Target sequence: MKNLLTLLLMTIATYGCSNEKDSILIPINSENTESNFTIKEPDSYTLALAFACDCEGNPEKLDKFSRDITGFIRDKERGIGSIQTSVTITIKNSKNEFTRKTYIENGSSGSIYTKLEEQDLKVSLRVLNGLPNLKNGDYSIKIENLSPTDIFEKYRTFILINHINPKV

Starting binder sequence: MRIVTFHFKLSAPKSDEAFDVAEEIEKLAKEHNILVIYPGPGKGLEEYKKAYERLKKEVEELQ

Folding the sequences together gives this model.
């Protein structure tokens, strides 16, 4: 299924209609991921870490995902929800200008329930950064220094680059 | 898909009542395929209630 998700991502990124903004999903397949993406519409974007769960019909699996990733639980004995993650992301534009930053986040900054490949998925986001005034063009992205590694192995994960202004 | 952004983080409830409102937000967003984003720190009950009312307006405008 990784190949199908990758194909879907490439299709969306390369040929969208004029009224739909690009949503760029970059799968995190290994301890080091290098990829390219294209911005067609100059605008402000959001950089987020995304975790997905095929949890439909499986309450135990959903509970584990909530405790590990989202922190959307009522257990307040310790006051702390989800597992803290760390990731280092480098984004470079066509002029070799780049940012490299390590992001440490926990919990959920957003969620969506979506259907992909006949599977109902809960996707939890950890917003890492804003990408204001991102110019159109080709970019490279490197994703590295994943911690804790077992969480990135346990759950399907992505970097999401999405337009934050849905108006217009 | 519509994106609705709030100014607080869902995963840090300040009360059980605020958590109940957050659950209703998630249910409504799921029913209508709305991506809800909570980039800031968790808030109290009144902010969650305002967020729910805004989401209901967004849903009504889709219909």
């Amino acid at each position: 299924m990784k190949n199908l998700l990758t194909l879907l991502l490439m299709t969306i990124a390369t040929y969208g209609c004029s009224n739909e903004k690009d949503s760029i999903l970059i799968p995190i397949n290994s301890e080091n991921t290098e990829s390219n993406f294209t911005i067609k519409e100059p605008d402000s974007y959001t950089l987020a870490l995304a975790f997905a769960c095929d949890c439909e019909g499986n309450p135990e699996k959903l509970d584990k995902f909530s405790r590990d990733i989202t922190g959307f639980i009522r257990d307040k004995e310790r006051g702390i929800g989800s597992i803290q993650t760390s990731v280092t992301i480098t984004i470079k534009n066509s002029k070799n200008e780049f940012t490299r930053k390590t992001y440490i986040e926990n919990g959920s900054s957003g969620s969506i329930y979506t259907k992909l490949e006949e599977q109902d998925l809960k996707v939890s986001l950890r917003v890492l950064n804003g990408l204001p005034n991102l110019k159109n063009g080709d970019y490279s992205i490197k994703i590295e220094n994943l911690s804790p590694t077992d969480i990135f192995e346990k759950y399907r994960t992505f970097i999401l680059i999405n337009h934050i202004n849905p108006k217009v | 898909m519509r994106i609705v952004t709030f100014h607080f983080k869902l995963s840090a409830p300040k009360s059980d009542e605020a958590f109940d409102v957050a659950e209703e937000i998630e249910k409504l967003a799921k029913e209508h395929n709305i991506l809800v984003i909570y980039p800031g720190p968790g808030k109290g009950l009144e902010e969650y209630k305002k967020a729910y009312e805004r989401l209901k307006k967004e849903v009504e405008e889709l219909q």

The target is a DUF5625 family protein from Pseudomonadaceae, possibly just one domain of it, and the binder is a 63-residue minibinder. The site on the target combines exposed strands, including Lys21 to Ser23 and Ser109 to Thr114, with a loop carrying Phe72, Arg74 and Arg78, and the chain end at Val168. At the start, the binder's second strand pairs with the backbone of target Ser109 and Ser111. Its first helix lies against target Phe72 and offers two acids, Asp20 and Glu23, to target Arg74. All structures and effects on binding here are computed, not measured.

The first design puts valine in place of Ile3, in the binder's first strand, and tyrosine in place of Glu58, in its second helix. Predicted binding improves greatly. Neither old residue has a steady contact, but now the pose shifts: Val3 and Met1 form backbone hydrogen bonds with target Lys21 and Ser23, and Tyr58 rests on target Val168. The binder seems to gain both a new strand pairing and a nonpolar contact, though the credit can't be divided between the changes. Both are carried forward.

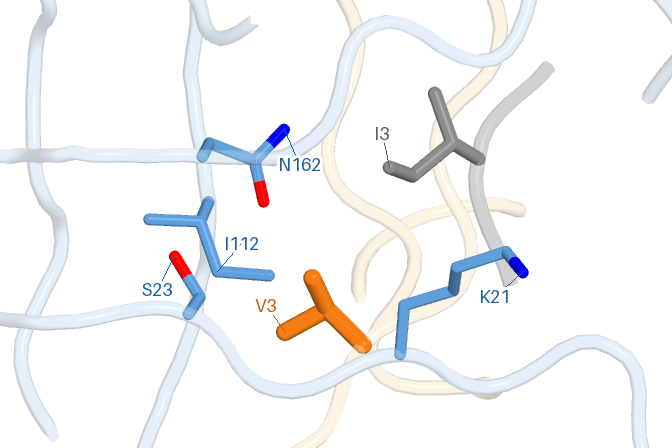
Valine in place of Ile3 near target Lys21, Ser23 and Ile112, with the old binder laid onto the new pose (old side chain gray, new one orange, target residues blue). Only one of the repeated predictions is pictured each time, with dashes for its possible hydrogen bonds; the discussion ignores those that don't recur across predictions.

Next, the binder gets phenylalanine in place of Val3 and serine in place of Ala22, in the first helix. What follows is a large predicted impairment. Phe3 keeps the backbone bond and reaches target Ser23 and Ile112, but Ser22 gives up alanine's contact with target Phe72, and Glu23 leaves that ring too. The bulkier strand residue or the more polar helix face could be responsible, and both are dropped.

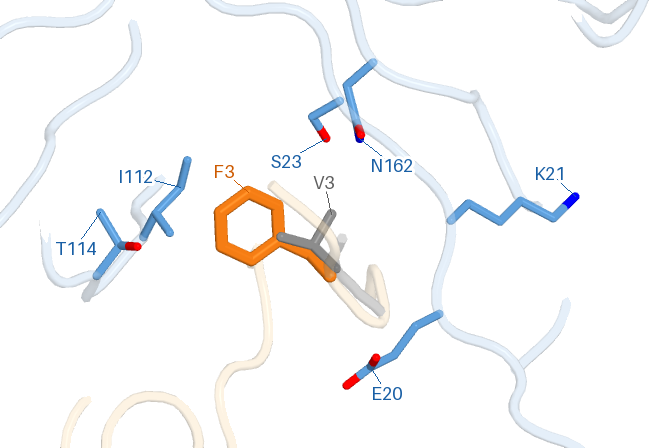
Phenylalanine in place of Val3, with target Lys21, Ser23 and Ile112.

With tyrosine in place of Phe6 and isoleucine in place of Arg54, predicted recognition is far poorer than in the best design so far. No reliable pose emerges. Both original residues hold target Val168, Phe6 by packing from the first strand and Arg54 by a hydrogen bond from the second helix to its backbone. Isoleucine can't make that bond, and the added hydroxyl may suit a nonpolar contact badly.

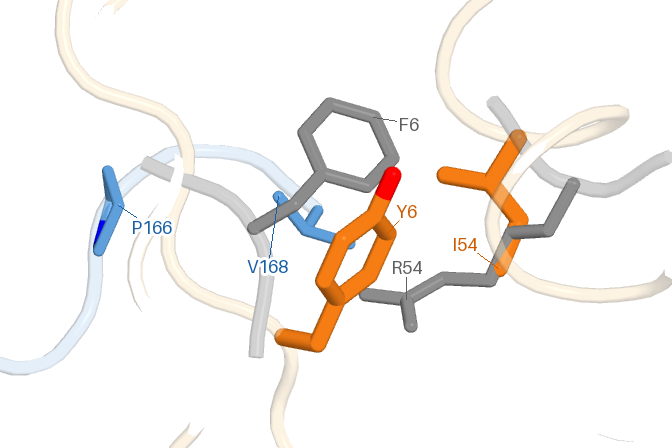
Tyrosine in place of Phe6 and isoleucine in place of Arg54, with target Pro166 and Val168.

The design with glutamate in place of Asp20 and serine in place of Glu23 is predicted to bind less avidly than the best so far. Both salt bridges to target Arg74 disappear, along with the contacts of Glu23 and Ala22 with target Phe72. Glu20 keeps the charge yet finds no steady partner, which suggests that an acid must also be positioned to meet the arginine.

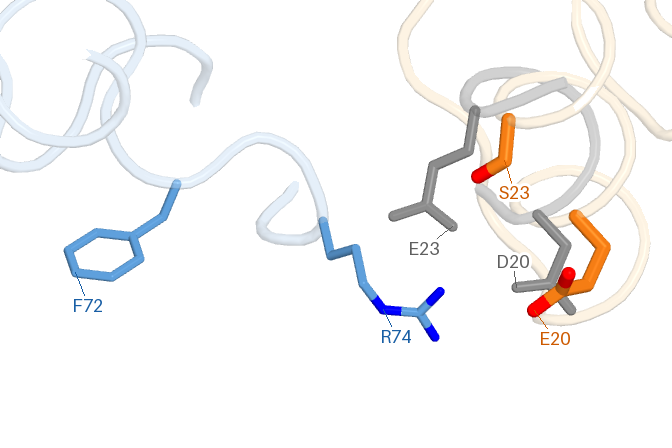
Serine in place of Glu23 and glutamate in place of Asp20, with target Phe72 and Arg74.

For histidine in place of Met1 and arginine in place of Lys30, expected affinity declines sharply. The complex can't be modelled with confidence. Met1 normally lies across target Ser23, Leu25, Ile112 and Thr114, a largely nonpolar patch that plausibly suits a flexible, greasy chain better than a polar ring. Lys30, in the first helix, pairs with target Glu56 and leans on target Tyr113. Arginine keeps its charge but not its shape, so either change may contribute.

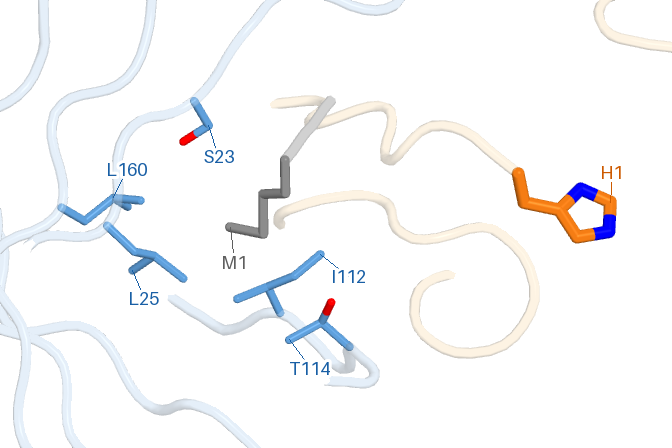
Histidine in place of Met1, overlaid on the earlier pose, with target Ser23, Leu25, Ile112 and Thr114.

Proline in place of Val4, together with alanine in place of Pro13, brings a large loss in predicted complex formation. No convincing placement is found. Val4 touches target Asn19, Glu20 and Val168 from the first strand, where proline, with its constrained backbone and missing amide hydrogen, is likely to be disruptive. Pro13 sits in a loop against target Arg78, so its replacement can't be cleared of blame.

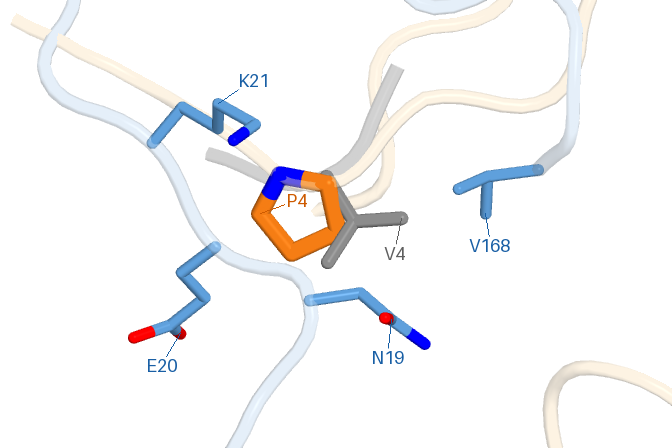
Proline in place of Val4, overlaid on the earlier pose, with target Asn19, Glu20 and Val168.

Now the binder takes serine in place of Asp20 and phenylalanine in place of Tyr48. Predicted binding is badly impaired, and the pose becomes uncertain. Each change removes a group that engages a target arginine: the carboxylate that pairs with Arg74, and the second-helix hydroxyl that hydrogen bonds to Arg78. Losing polar partners for this basic loop is a reasonable explanation.

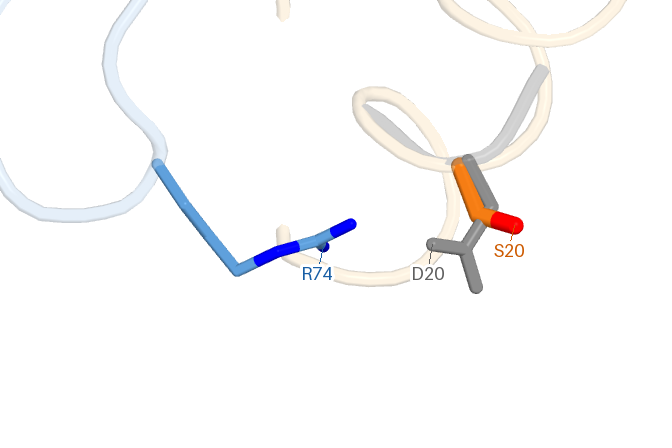
Serine in place of Asp20, overlaid on the earlier pose, with target Arg74.

With tryptophan in place of Ala12, predicted recognition improves over the best design so far. Alanine at this loop position touches only target Arg78. Tryptophan lies against target Glu77 and Arg78 and hydrogen bonds to the backbone of target Asp75. Elsewhere, His7 gains a bond to the backbone of target His163, while Phe19 and Ala22 slip off target Phe72. The gain may come from the ring's reach or from this wider resettling. Trp12 is kept.

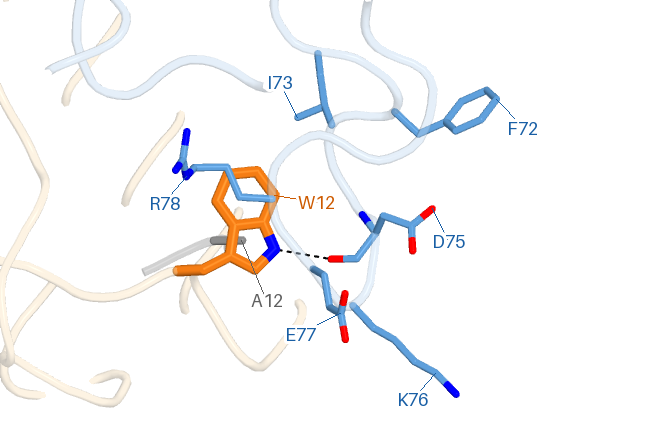
Tryptophan in place of Ala12, with target Asp75, Glu77 and Arg78.

The design with tyrosine in place of both Phe6 and Phe19 is expected to bind far less avidly. It yields no dependable pose. Phe6 rests on target Val168, and Phe19, in the first helix, on target Ile73 and Arg74. A hydroxyl can be costly if it is buried without a partner. Tyr6 has now appeared in two poor designs, which makes it suspect, though neither tests it alone.

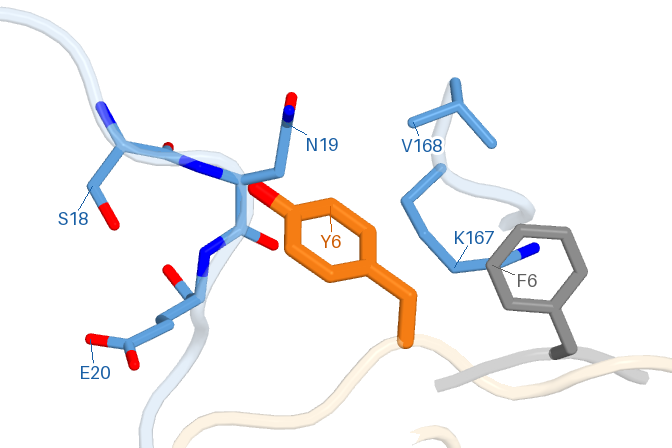
Tyrosine in place of Phe6, overlaid on the earlier pose, with target Asn19, Glu20 and Val168.

For valine in place of Thr5 and tryptophan in place of Tyr58, computed affinity falls steeply. Valine has threonine's shape but no hydroxyl, so the first strand's hydrogen bond to target Asn162 gives way to a glancing contact. The backbone bonds of Val3 to target Lys21 and His7 to target His163 go too. Trp58 still reaches target Val168, which points toward the missing hydroxyl, although the larger ring could also be displacing the strand.

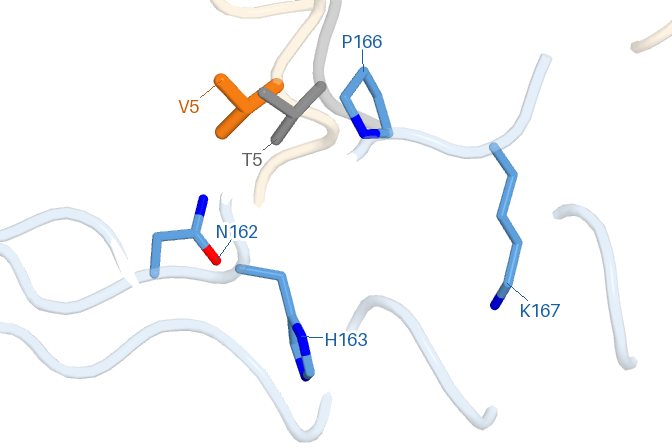
Valine in place of Thr5, with target Asn162, His163 and Pro166.

Tyrosine in place of Thr5 and phenylalanine in place of Lys30 give a large predicted loss. There is no trustworthy pose to inspect. Tyrosine has a hydroxyl, but holds it much farther out, probably too far to reproduce the bond to target Asn162. Phe30 meanwhile puts a rigid ring where a flexible, charged chain lies on target Tyr113.

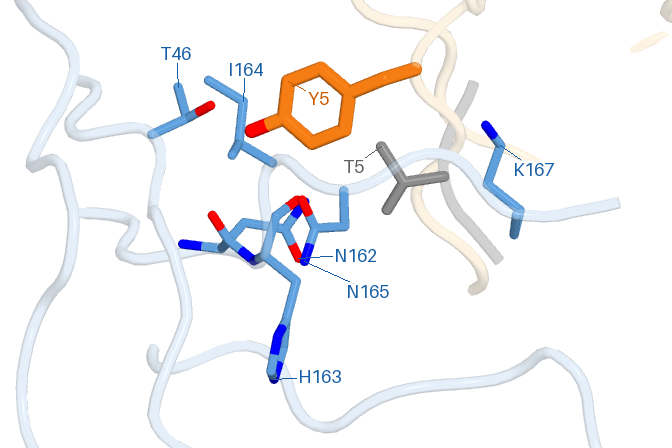
Tyrosine in place of Thr5, overlaid on the earlier pose, with target Asn162, His163 and Ile164.

The binder then receives proline in place of Val4 and glutamine in place of His7. Modelled binding suffers heavily, and the binder has no settled position. Proline again interrupts the strand beside target Asn19 and Glu20. His7 bonds to the backbone of target His163 and packs against target Ile164, which glutamine may not reproduce, but the proline alone could account for the result.

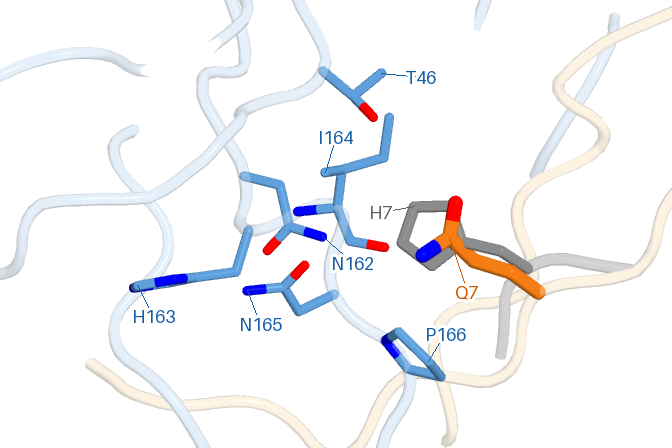
Glutamine in place of His7, overlaid on the earlier pose, with target His163, Ile164 and Pro166.

With serine in place of Met1 and threonine in place of Leu35, predicted recognition is much poorer. No pose is assigned with confidence. Met1 covers target Leu25, Ile112 and Thr114, and Leu35 meets target Ile112 and Asn162 from the second strand. Two smaller, polar residues would presumably leave this nonpolar patch poorly covered.

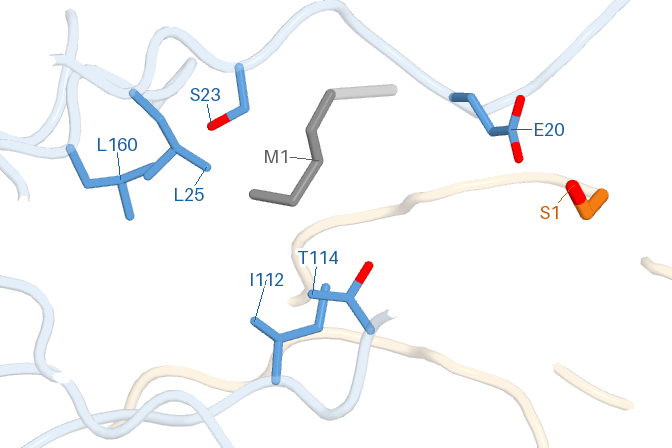
Serine in place of Met1, overlaid on the earlier pose, with target Leu25, Ile112 and Thr114.

The design with leucine in place of Val36 and isoleucine in place of Pro39, both in the second strand, is predicted to bind more avidly than the best so far. Leu36 keeps the backbone bond to target Ser111 and Ile39 keeps the contact with target Val127, but packing on target Ser111 and Ser109 is lost. The new contacts are farther away, where Trp12, Phe19 and Ala22 all settle on target Phe72. Replacing proline with a strand-favoring residue may seat the binder better, though the local contacts don't explain the gain. Both changes are carried forward.

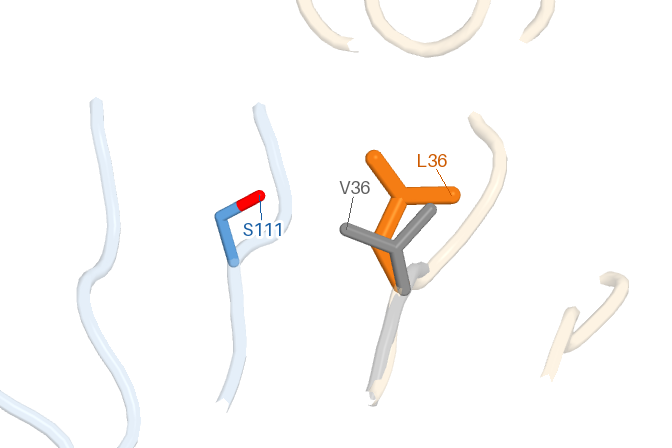
Leucine in place of Val36, with target Ser111.

For alanine in place of Trp12 and leucine in place of Glu24, expected affinity shows no real departure from the best design so far. Trp12 by now spans target Gly71, Phe72, Arg78 and Gly79, whereas alanine touches only Phe72. Position 24, in the first helix, has no steady contact either way. The large ring may be dispensable with the revised second strand, unless the leucine compensates. Neither change is kept.

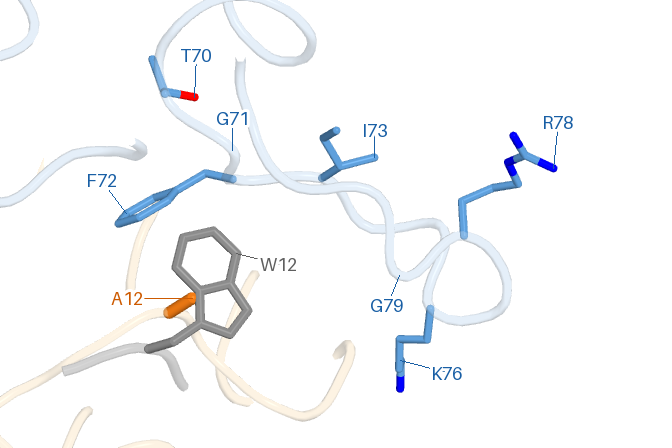
Alanine in place of Trp12, with target Gly71, Phe72, Arg78 and Gly79.

Serine in place of Tyr58 brings a loss in predicted complex formation. Serine touches target Cys17 instead of Val168, and Phe6 loses target Val168 as well. The first strand picks up contacts with target Cys17 and Ser18, evidently without making up the difference. This single change shows that Tyr58 contributes in the model, probably by helping Phe6 hold the target's chain end.

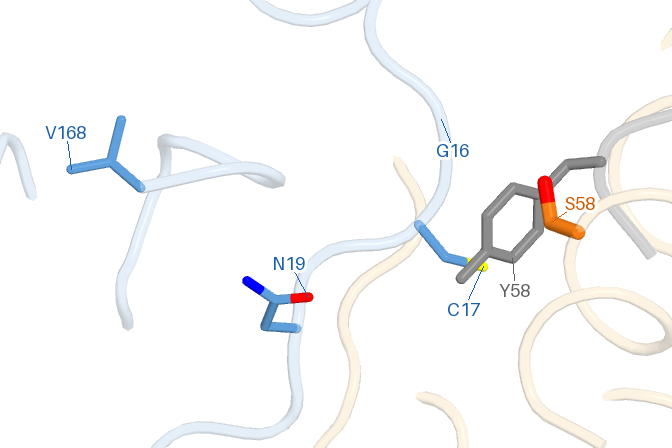
Serine in place of Tyr58, with target Cys17, Asn19 and Val168.

Another design has alanine in place of Trp12 and aspartate in place of Glu47. There is no net effect on predicted binding. Ala12 retains only target Arg78, and Asp16 loses its backbone bond to target Arg74. Position 47, in the second helix, stays out of steady contact. A second even result with Ala12 strengthens the case that tryptophan's extra contacts add little at this stage. The best design so far stands.

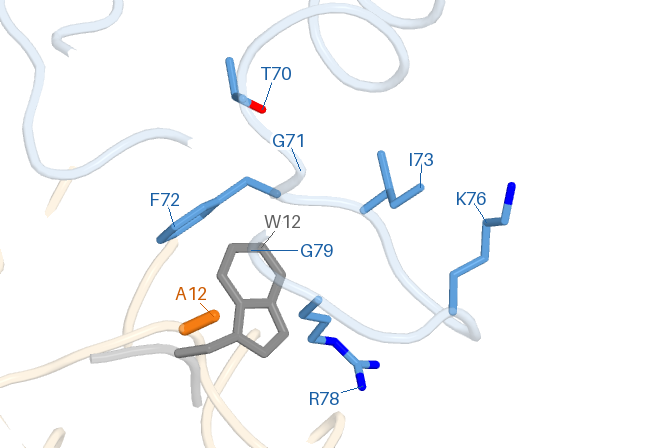
Alanine in place of Trp12, with target Phe72, Lys76 and Arg78.

With alanine in place of Asp20 and aspartate in place of Glu23, predicted recognition is far poorer. The pose is left unresolved. Alanine removes one salt bridge to target Arg74, and the shorter acid at 23 may struggle to reach that arginine while covering target Phe72. Every design that alters Asp20 fares worse, though always alongside a second change.

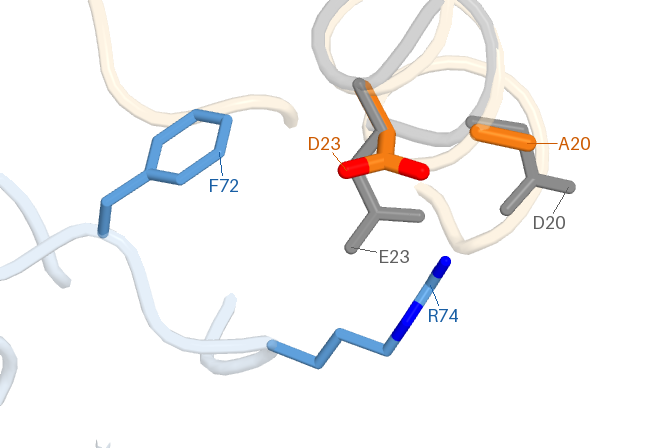
Aspartate in place of Glu23 and alanine in place of Asp20, overlaid on the earlier pose, with target Phe72 and Arg74.

The design with only aspartate in place of Glu47 is expected to bind about as well as the best so far, and is not adopted. Neither acid has a steady target contact. This makes it unlikely that Asp47 was masking a cost of removing Trp12.

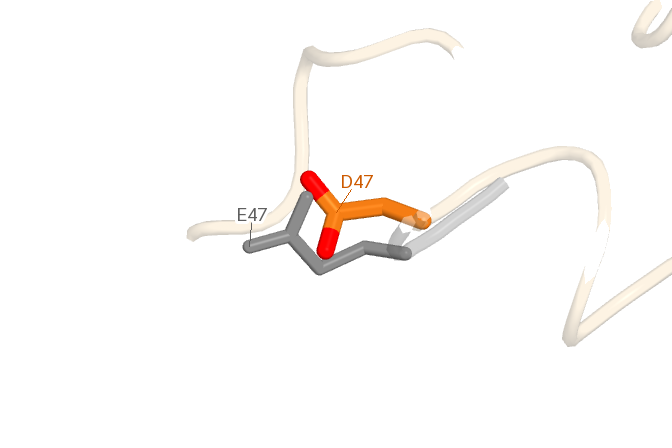
Aspartate in place of Glu47, with no target residue close enough to be drawn.

The best design overall carries Val3, Trp12, Leu36, Ile39 and Tyr58. It is predicted to bind far better than the starting binder, with a confidently modelled interface.

Final binder sequence: MRVVTFHFKLSWPKSDEAFDVAEEIEKLAKEHNILLIYIGPGKGLEEYKKAYERLKKYVEELQ

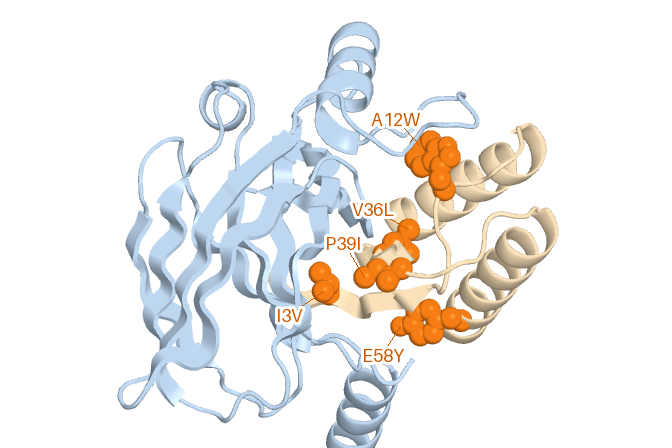
The whole final complex, with the target pale blue, the binder pale orange and the side chains that differ from the start as orange spheres.

For this target, the predictions favor two binder strands that pair with its backbone: positions 1 and 3 with target Ser23 and Lys21, and positions 36 and 38 with target Ser111 and Ser109. Around them, they favor sizeable nonpolar side chains at 1 and 35 for target Leu25 and Ile112, compact valines at 3 and 4, a short hydroxyl-bearing residue at 5 for target Asn162, and leucine at 36 with isoleucine at 39. Phe6 and Tyr58 supply aromatic cover for target Val168.

On the first helix, the favored arrangement is Phe19 and Ala22 against target Phe72, Asp20 and Glu23 facing target Arg74, and Lys30 meeting target Glu56 and Tyr113. Tryptophan at 12 helps in one setting but appears optional in the final one, and positions 24 and 47 look tolerant.

The predictions argue against proline at 4, a large ring at 3 or 5, polar residues at 1, tyrosine at 6, serine at 58 and disturbing the acid pair. Of these warnings, only the one about position 58 rests on a single change, so the others are best read as likely causes.